Antibody Fv design against a molybdopterin synthase sulfur carrier subunit

The target was the sulfur carrier subunit of molybdopterin synthase from an Actinomycetes bacterium.

Target sequence: MQQVQVHLFAGARATSSDVIEVSPGTLTSVLEQCIAKYPSLSQAIPQCAYLVNGLTCGDMEQEISAGSRVDVLPRFAGGA

Starting heavy and light chains: VH: EVQLQQSGTVLARPGASVKMSCEASGYNFAKRFIHWLKKRPGQGLEWIGTIYPYDDDTSYNQRFKGKAKLTAVTSTSTAYMELSSLTNEDSAVYYCTRLRLTAGSLYGFAYWGQGTTLTVSS VL: DIQMTQTTSSLSASLGDRVTISCRASQDINNNLTWYQQKPDGTVKLLIYYASNLQSGVPSRFSGSGSGTDYSLTISNLEQEDVANYFCQQHEDSPLTFGGGTKLEIK

In silico complex, binder last:
């Protein structure tokens, strides 16, 4: 059962959890699944940039396939 | 526009089961969580749980495990909640809700159904 | 579970008044707090997110403040349309929990 791995950097999250595995779906749905597990992520999401398999993704409706990696970065750190 | 239309008022006897519905429109129903809330007079809202219709992934408030069962039918864009073994404590208004989440913006329950009133009496 | 408490269940004030509604959490919720308005017709509107951010379309006479365990919603220059039930909700931890609400009336 392939999932999507969501990697959180310390600036994007105040907790110790580094990786969350969720079901494939739109970027919105991937982030909502993370929030269902850790509700405080709803605060961090507006402050973040997202990489899908290493490429910047600004389209919240983009489909994220099974086996993909999503990186959630602070915009300051992700601005590079 | 996002709309959540809930089923009508329910009268039930103790010990029965009831199933209520929440029909969604204006967005991709399968790819967004539906949350269910309970409101009793003089008390705050209680979060019952949530469902992801695409794969039926559910999470429940521990207080409602065994009481509530959440399901969804994507072909009709309808979420359902079944309440079993009804008691007077189950008399309440029940809401379905959806979060609003956009890039760089707002998180919270921004879309609400009109509520379904359940009355359990002998 | 994180308990959310609004000790004032009803509040009566006059048009033009400034009122403050309090919400207390049983533990630190790190500003993960949302304020809602429920009108008498039953409709619910999100007012404030992350303790102090005003939702788009909400009048600027509404404001939120607080941190840690103590939070407040302030309504300045009360208008008749502000007659409603106001309740807080934490999203720090599951299960999501709500305050009991404060019903605001115009005298």
């Amino acid at each position: 059962m392939q999932q999507v791995q969501v990697h959180l950097f310390a600036g994007a999250r105040a907790t110790s959890s580094d990786v969350i595995e969720v079901s494939p779906g739109t970027l919105t749905s991937v982030l909502e699944q993370c929030i269902a597990k850790y509700p405080s992520l709803s605060q961090a999401i507006p402050q973040c940039a997202y990489l899908v398999n290493g490429l910047t993704c600004g389209d919240m409706e983009q489909e994220i396939s099974a086996g993909s990696r999503v990186d959630v970065l602070p915009r300051f750190a992700g601005g590079a | 526009e996002v709309q959540l239309q809930q089923s009508g008022t329910v009268l039930a006897r103790p010990g029965a089961s009831v199933k209520m519905s929440c029909e969604a429109s204006g967005y991709n129903f399968a790819k967004r969580f539906i949350h269910w809330l309970k409101k009793r007079p003089g008390q705050g809202l209680e979060w019952i749980g949530t469902i992801y219709p695409y794969d039926d992934d559910t999470s429940y408030n521990q207080r409602f495990k065994g009481k509530a069962k959440l399901t969804a039918v994507t072909s009709t864009s309808t979420a359902y909640m079944e309440l079993s073994s009804l008691t007077n404590e189950d008399s309440a208004v029940y809401y379905c809700t959806r979060l609003r989440l956009t890039a760089g913006s707002l998180y919270g329950f921004a879309y609400w159904g009109q509520g379904t009133t359940l009355t359990v009496s002998s | 579970d994180i308990q959310m408490t609004q000790t004032t269940s009803s509040l009566s004030a006059s048009l033009g008044d400034r009122v403050t509604i309090s919400c207390r959490a049983s533990q630190d919720i790190n500003n993960n707090l949302t304020w809602y308005q429920q009108k008498p017709d039953g409709t619910v509107k999100l007012l404030i997110y992350y303790a102090s951010n005003l939702q788009s379309g909400v009048p600027s006479r509404f404001s939120g403040s607080g941190s840690g365990t103590d939070y407040s919603l302030t309504i300045s220059n009360l208008e008749q349309e502000d007659v409603a039930n106001y309740f807080c909700q934490q999203h720090e931890d599951s299960p999501l929990t709500f305050g009991g609400g404060t019903k605001l009336e115009i005298k």

The site comprised a target loop at S23–T26, helical residues between T28 and I45, and nearby P46, Y50 and M60. Numbering is sequential along each chain, not by an antibody convention. All structures and binding outcomes here were computed, not measured. The starting design, which had no reliable pose, served as the current lead at the outset.

Round 1. Heavy L101I/Y107W branched one CDR-H3 side chain differently and enlarged another, neither having known contacts. The variant was predicted to bind worse and remained without a dependable pose.

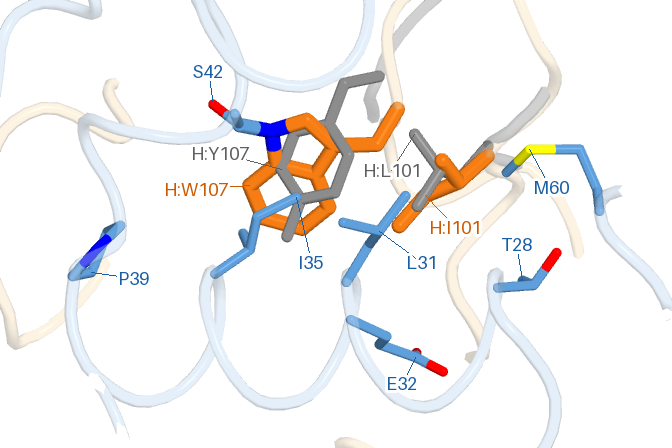
Heavy L101I/Y107W with target T28, L31, E32 and I35, showing old side chains in gray, new ones in orange and target residues in blue. Only one of the repeated predictions is pictured each time, with dashes for its possible hydrogen bonds; the text follows the consensus of the predictions, so the two can differ.

Round 2. Heavy L101G/G104Y and light N32G removed two side chains and added a ring to CDR-H3, at positions with no established partners. Predicted binding was worse, and no trustworthy pose emerged to explain it.

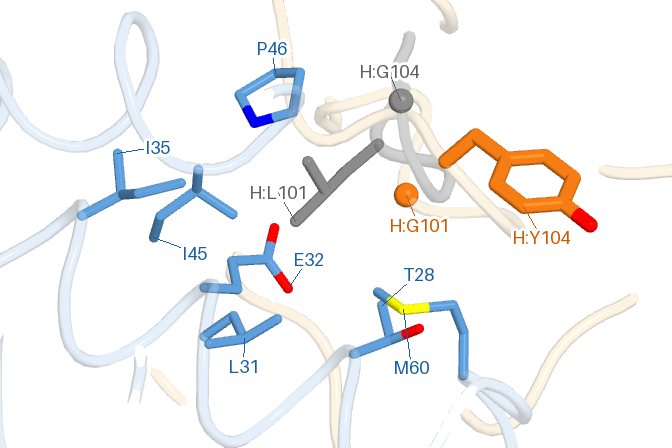
Heavy L101G/G104Y with target residues including L31, I35, P46 and M60.

Round 3. Heavy L99H and light N32Y put rings into CDR-H3 and CDR-L1, where the old contacts were unknown. The pair was predicted to bind worse than the current lead, and its placement stayed uncertain.

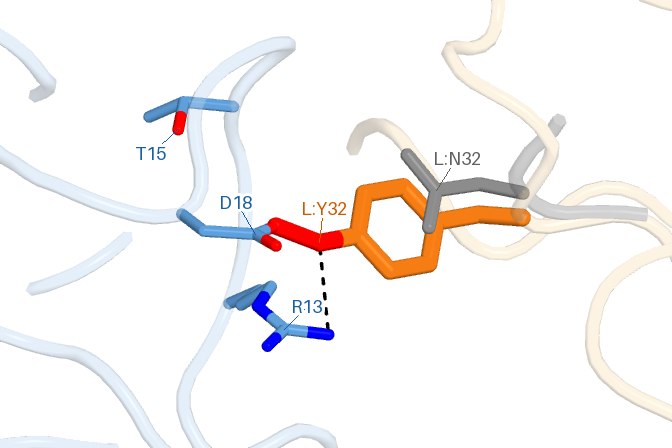
Light N32Y with target R13, T15 and D18, the old binder laid onto the new pose.

Round 4. Heavy D55Y/L101N and light N32L removed a CDR-H2 charge and exchanged leucine and asparagine between two loops, all without known contacts. Modelled binding fell, with no settled interface to interpret.

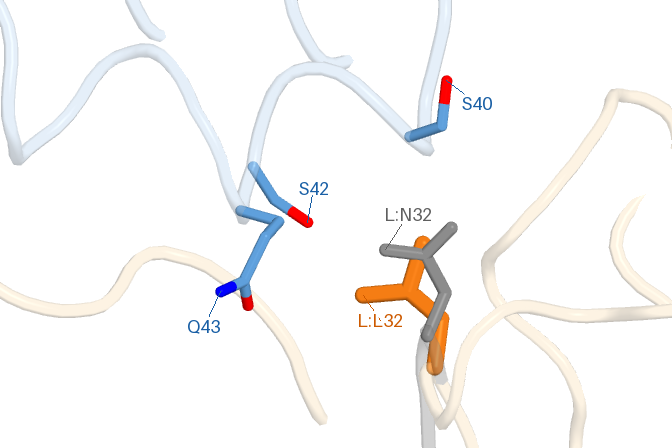
Light N32L with target S40, S42 and Q43.

Round 5. Heavy R32E reversed a CDR-H1 charge, and light Y50I replaced a CDR-L2 ring. Neither old residue had an assignable partner. This variant was expected to bind worse and gave no reliable pose.

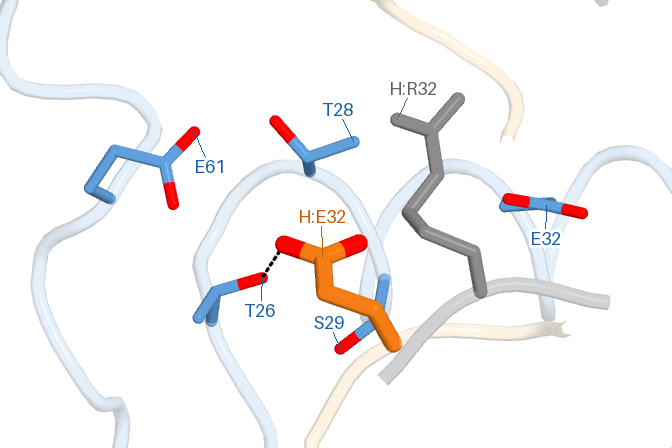
Heavy R32E with target T26, T28, S29, E32 and E61.

Round 6. Heavy Y52I and light Y50F removed two tyrosine hydroxyls and one ring, their contacts still undefined. The prediction was for worse binding, again without a credible interface.

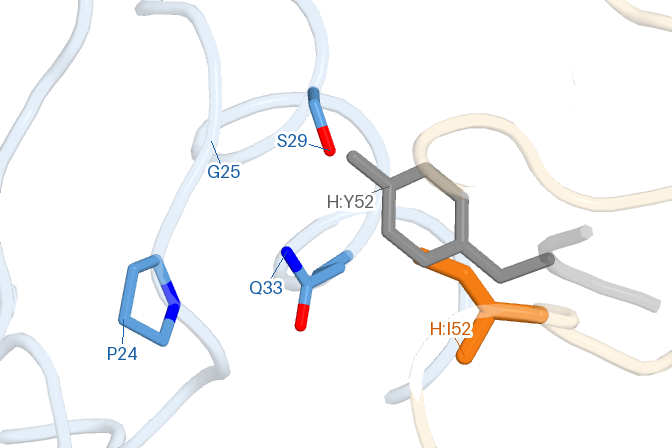
Heavy Y52I with target P24, G25, S29 and Q33.

Round 7. Heavy L101S made a CDR-H3 residue with no known partner small and polar. It was predicted to bind worse. The pose remained unresolved, but this single edit suggested that leucine suited the position better than serine.

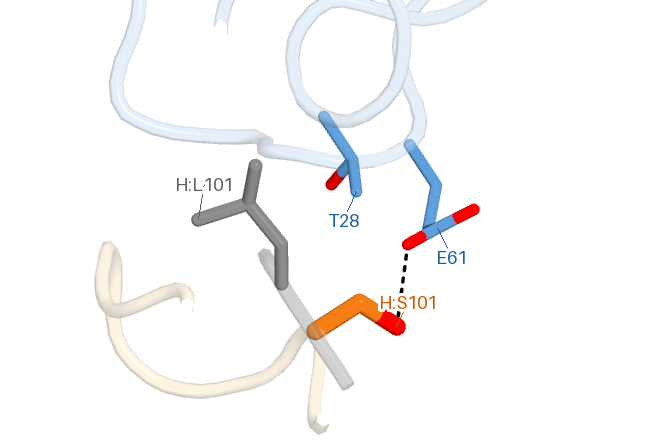
Heavy L101S with target T28 and E61, the old binder laid onto the new pose.

Round 8. Heavy K31F/A103G replaced a CDR-H1 lysine with a ring and removed a CDR-H3 methyl, neither with defined contacts. The design was predicted to bind far better and became the current lead. A credible pose appeared, with heavy F31 against target G25 and heavy G103 grazing target M60. Glycine leaves backbone exposed for a flat ring to cover, which may explain the fit at G25, although the two edits were not separated.

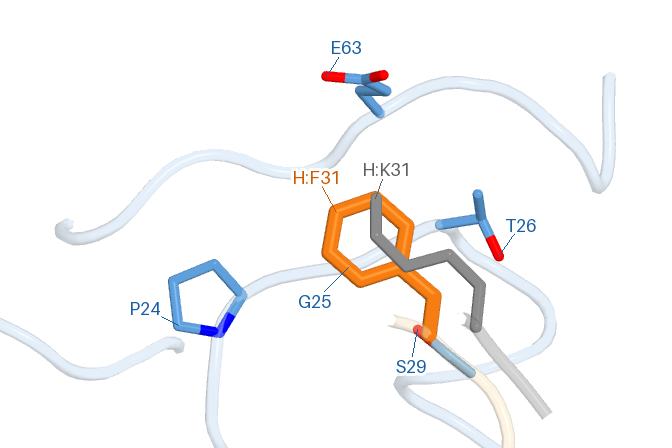
Heavy K31F with target P24, G25, T26, S29 and E63.

Round 9. Heavy F31L replaced the ring lying on target G25. Predicted binding got worse. Leucine still met G25, but heavy Y52 lost its contacts with target S23 and P24, and heavy Y54 shifted from P24 to S23. New hydrogen bonds from light H91 to target S40 and S42 did not compensate. The ring probably helped seat the neighboring tyrosines.

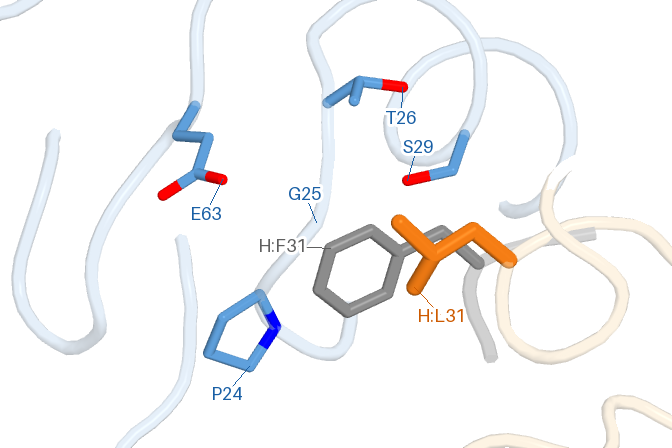
Heavy F31L with target P24, G25, T26, S29 and E63.

Round 10. Light H91I changed a CDR-L3 histidine that only brushed target P39, S40 and S42. The variant was predicted to bind worse. Isoleucine still skimmed P39 and S42, while light Y50 lost its packing on S42 and its hydrogen bond to that residue's backbone. Histidine may therefore have mattered by supporting a neighbor.

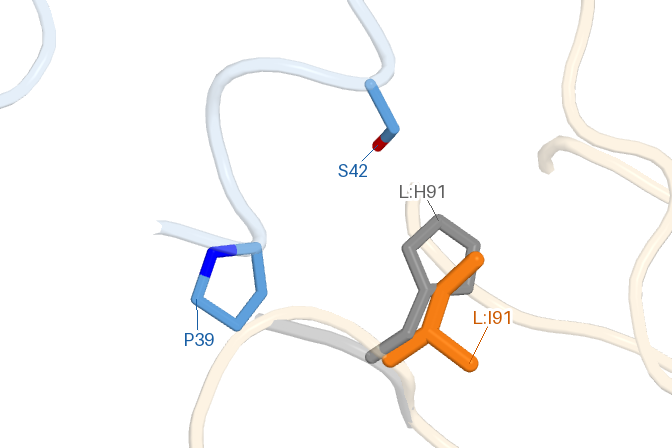
Light H91I with target P39 and S42.

Round 11. Heavy F33E and light S94D introduced two acids. The phenylalanine had rested on target E32, Q33 and A36, and the serine had just reached target P39. Modelled binding was far worse, and the pose became unreliable. Repulsion between heavy E33 and target E32 was a plausible cause, but the aspartate could also have contributed.

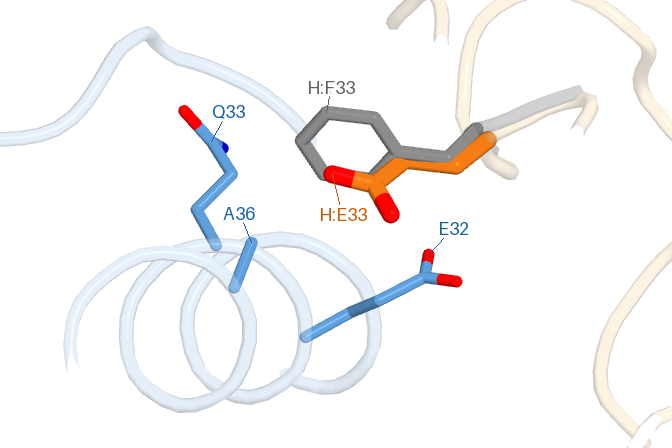
Heavy F33E with target E32, Q33 and A36, the variant laid onto the earlier design's pose.

Round 12. Heavy F33W/Y52H enlarged the ring on target E32, Q33 and A36 and shrank its neighbor. Heavy Y52 had lain against target S23, S29 and Q33, hydrogen bonding to the last two and to the P24 backbone. The pair was predicted to bind far worse, leaving no dependable pose. Tryptophan may have crowded the helix, or histidine may have fallen short of tyrosine's partners.

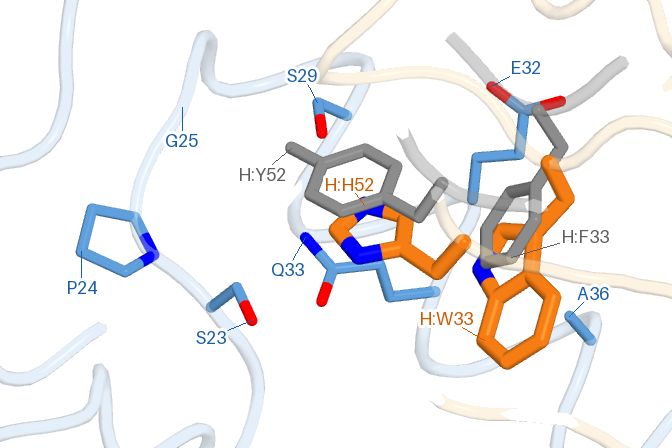
Heavy F33W/Y52H with target S23, P24, S29, E32, Q33 and A36.

Round 13. Light S94N lengthened the CDR-L3 side chain at the edge of target P39. On its own it was predicted to bind far better, and it joined the current lead. Asparagine packed against P39 and hydrogen bonded to the backbone of target A36. Its extra reach probably turned a marginal contact into a firm one.

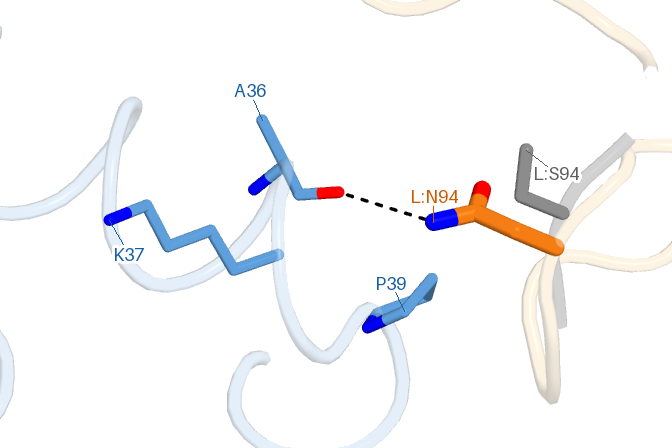
Light S94N with target A36, K37 and P39.

Round 14. Heavy Y54I replaced the CDR-H2 ring resting on target P24. Far worse binding was predicted. Isoleucine made no lasting contact, heavy Y52 came off target S23, and light Y50 lost a hydrogen bond to target S42. Aromatic faces pack well on proline, and the shorter, branched side chain apparently could not substitute.

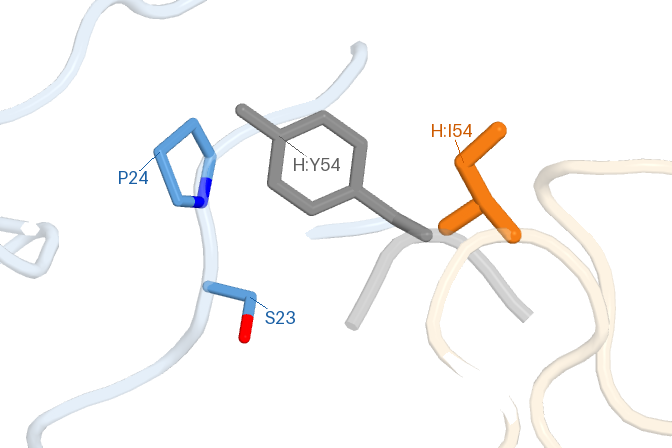
Heavy Y54I with target S23 and P24.

Round 15. Heavy F31L/F33P replaced the rings on target G25 and on target E32, Q33 and A36. The design was predicted to bind worse. Leucine only skimmed the target loop, and proline retained just E32. Heavy Y52 lost its bond to Q33, and heavy L101 left target T28. Since heavy F31L had already been unfavorable alone, proline's share was unclear.

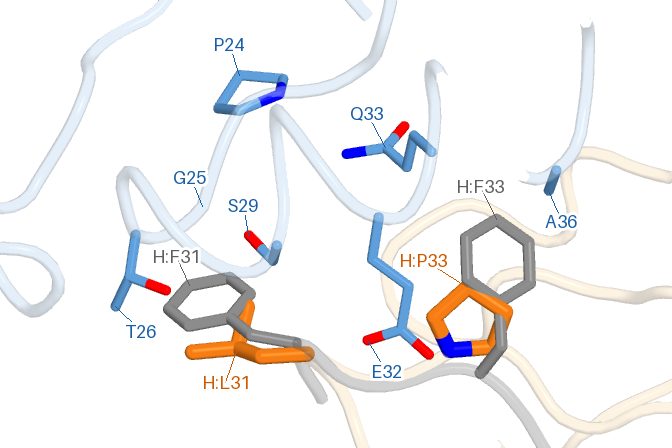
Heavy F31L/F33P with target G25, T26, E32, Q33 and A36.

Round 16. Heavy Y54I was combined with light N32S/D93M. Heavy Y54 had covered target P24, light N32 had packed and hydrogen bonded with target Q43, and light D93 had grazed target P39. Computed binding was far worse, with no reliable pose. Losing the tyrosine could account for much of that, so the light edits could not be judged.

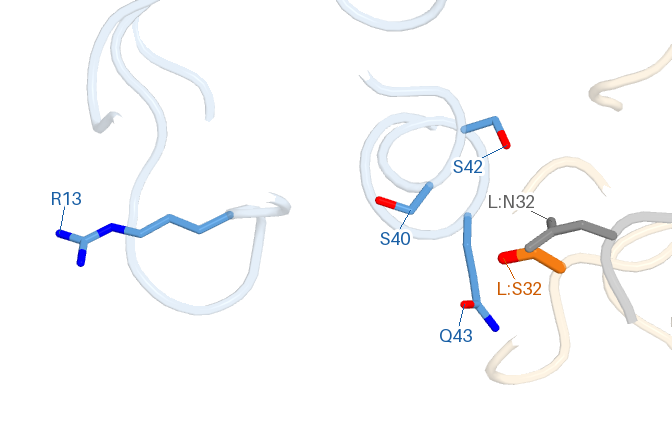
Light N32S with target R13, S40, S42 and Q43.

Round 17. Heavy F33L/L101F came with light Y50K. Heavy F33 had touched target E32, Q33 and A36, and heavy L101 target T28, L31, E32 and I35. Light Y50 had packed on target S42 and Q43 and hydrogen bonded to S42. The variant was predicted to bind better and became the current lead. Heavy F101 met the same partners, perhaps filling that largely nonpolar patch more fully. Heavy L33 lay against E32 and bonded to it through its own backbone, while light K50 kept only the bond to the S42 backbone. Light H91 settled onto target P39, and heavy Y52 lost its bond to Q33. No single edit could be credited.

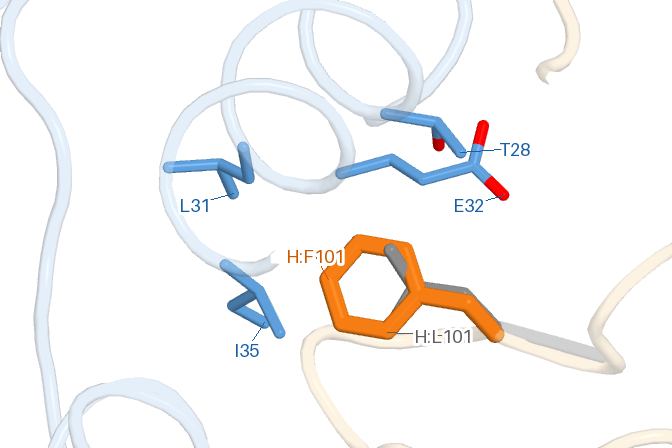
Heavy L101F with target T28, L31, E32 and I35.

Round 18. Heavy S105T altered a serine grazing target P46, and light N94I replaced the asparagine on target P39 and the A36 backbone. Predicted binding was essentially unchanged, and the current lead stayed. Threonine remained peripheral, and isoleucine kept the P39 packing without the hydrogen bond. Elsewhere, heavy F101 reached target I45, light H91 left P39, and light N32 switched its bond from target Q43 to S42. Covering P39 may have mattered more than bonding to A36, though these shifts could have masked a loss.

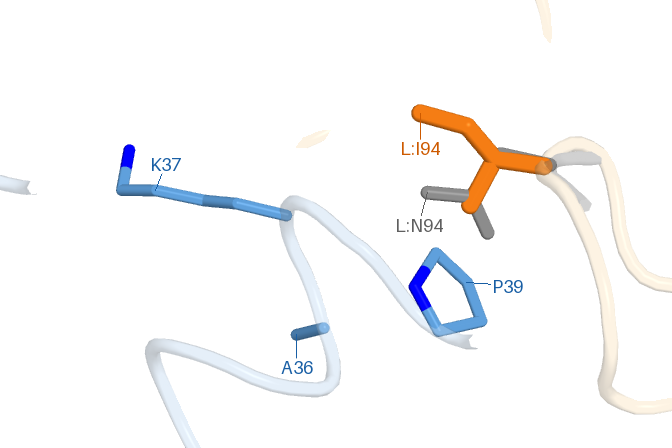
Light N94I with target A36, K37 and P39.

The best design came from round 17. It carried heavy K31F/F33L/L101F/A103G and light Y50K/S94N, had a confidently modelled interface, and was predicted to bind far better than the start.

Best design: VH: EVQLQQSGTVLARPGASVKMSCEASGYNFAFRLIHWLKKRPGQGLEWIGTIYPYDDDTSYNQRFKGKAKLTAVTSTSTAYMELSSLTNEDSAVYYCTRLRFTGGSLYGFAYWGQGTTLTVSS VL: DIQMTQTTSSLSASLGDRVTISCRASQDINNNLTWYQQKPDGTVKLLIYKASNLQSGVPSRFSGSGSGTDYSLTISNLEQEDVANYFCQQHEDNPLTFGGGTKLEIK

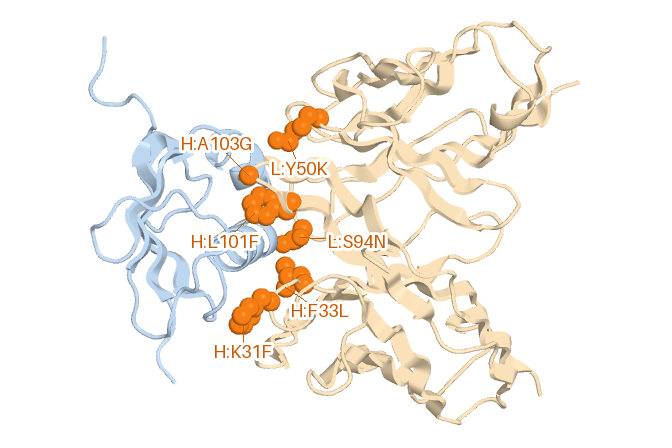
The whole final complex, with the target in pale blue, the binder in pale orange and side chains that differ from the start as orange spheres.

The predictions favored aromatic residues along the target's S23–T26 loop: heavy F31 over G25 and T26, heavy Y54 on P24, and heavy Y52 bonding to S29 and the P24 backbone. Heavy D55 added a hydrogen bond to target S23. On the adjoining helix, the best design placed a large hydrophobe, heavy F101, on target L31 and I35. Target E32 took a salt bridge from heavy R32 and packing from the nonpolar heavy L33.

On the light chain, the predictions favored H91 and a residue at 94 large enough to cover target P39, with asparagine the best supported. Hydrogen bonds from light N30, N32, K50 and E92 engaged target S40, S42 and Q43, though none was tested alone.

Single edits argued against leucine at heavy 31, isoleucine at heavy 54 or light 91, and serine at heavy 101. Glutamate, tryptophan or proline at heavy 33, and replacements for heavy Y52, also looked unfavorable, but only in combination with other edits.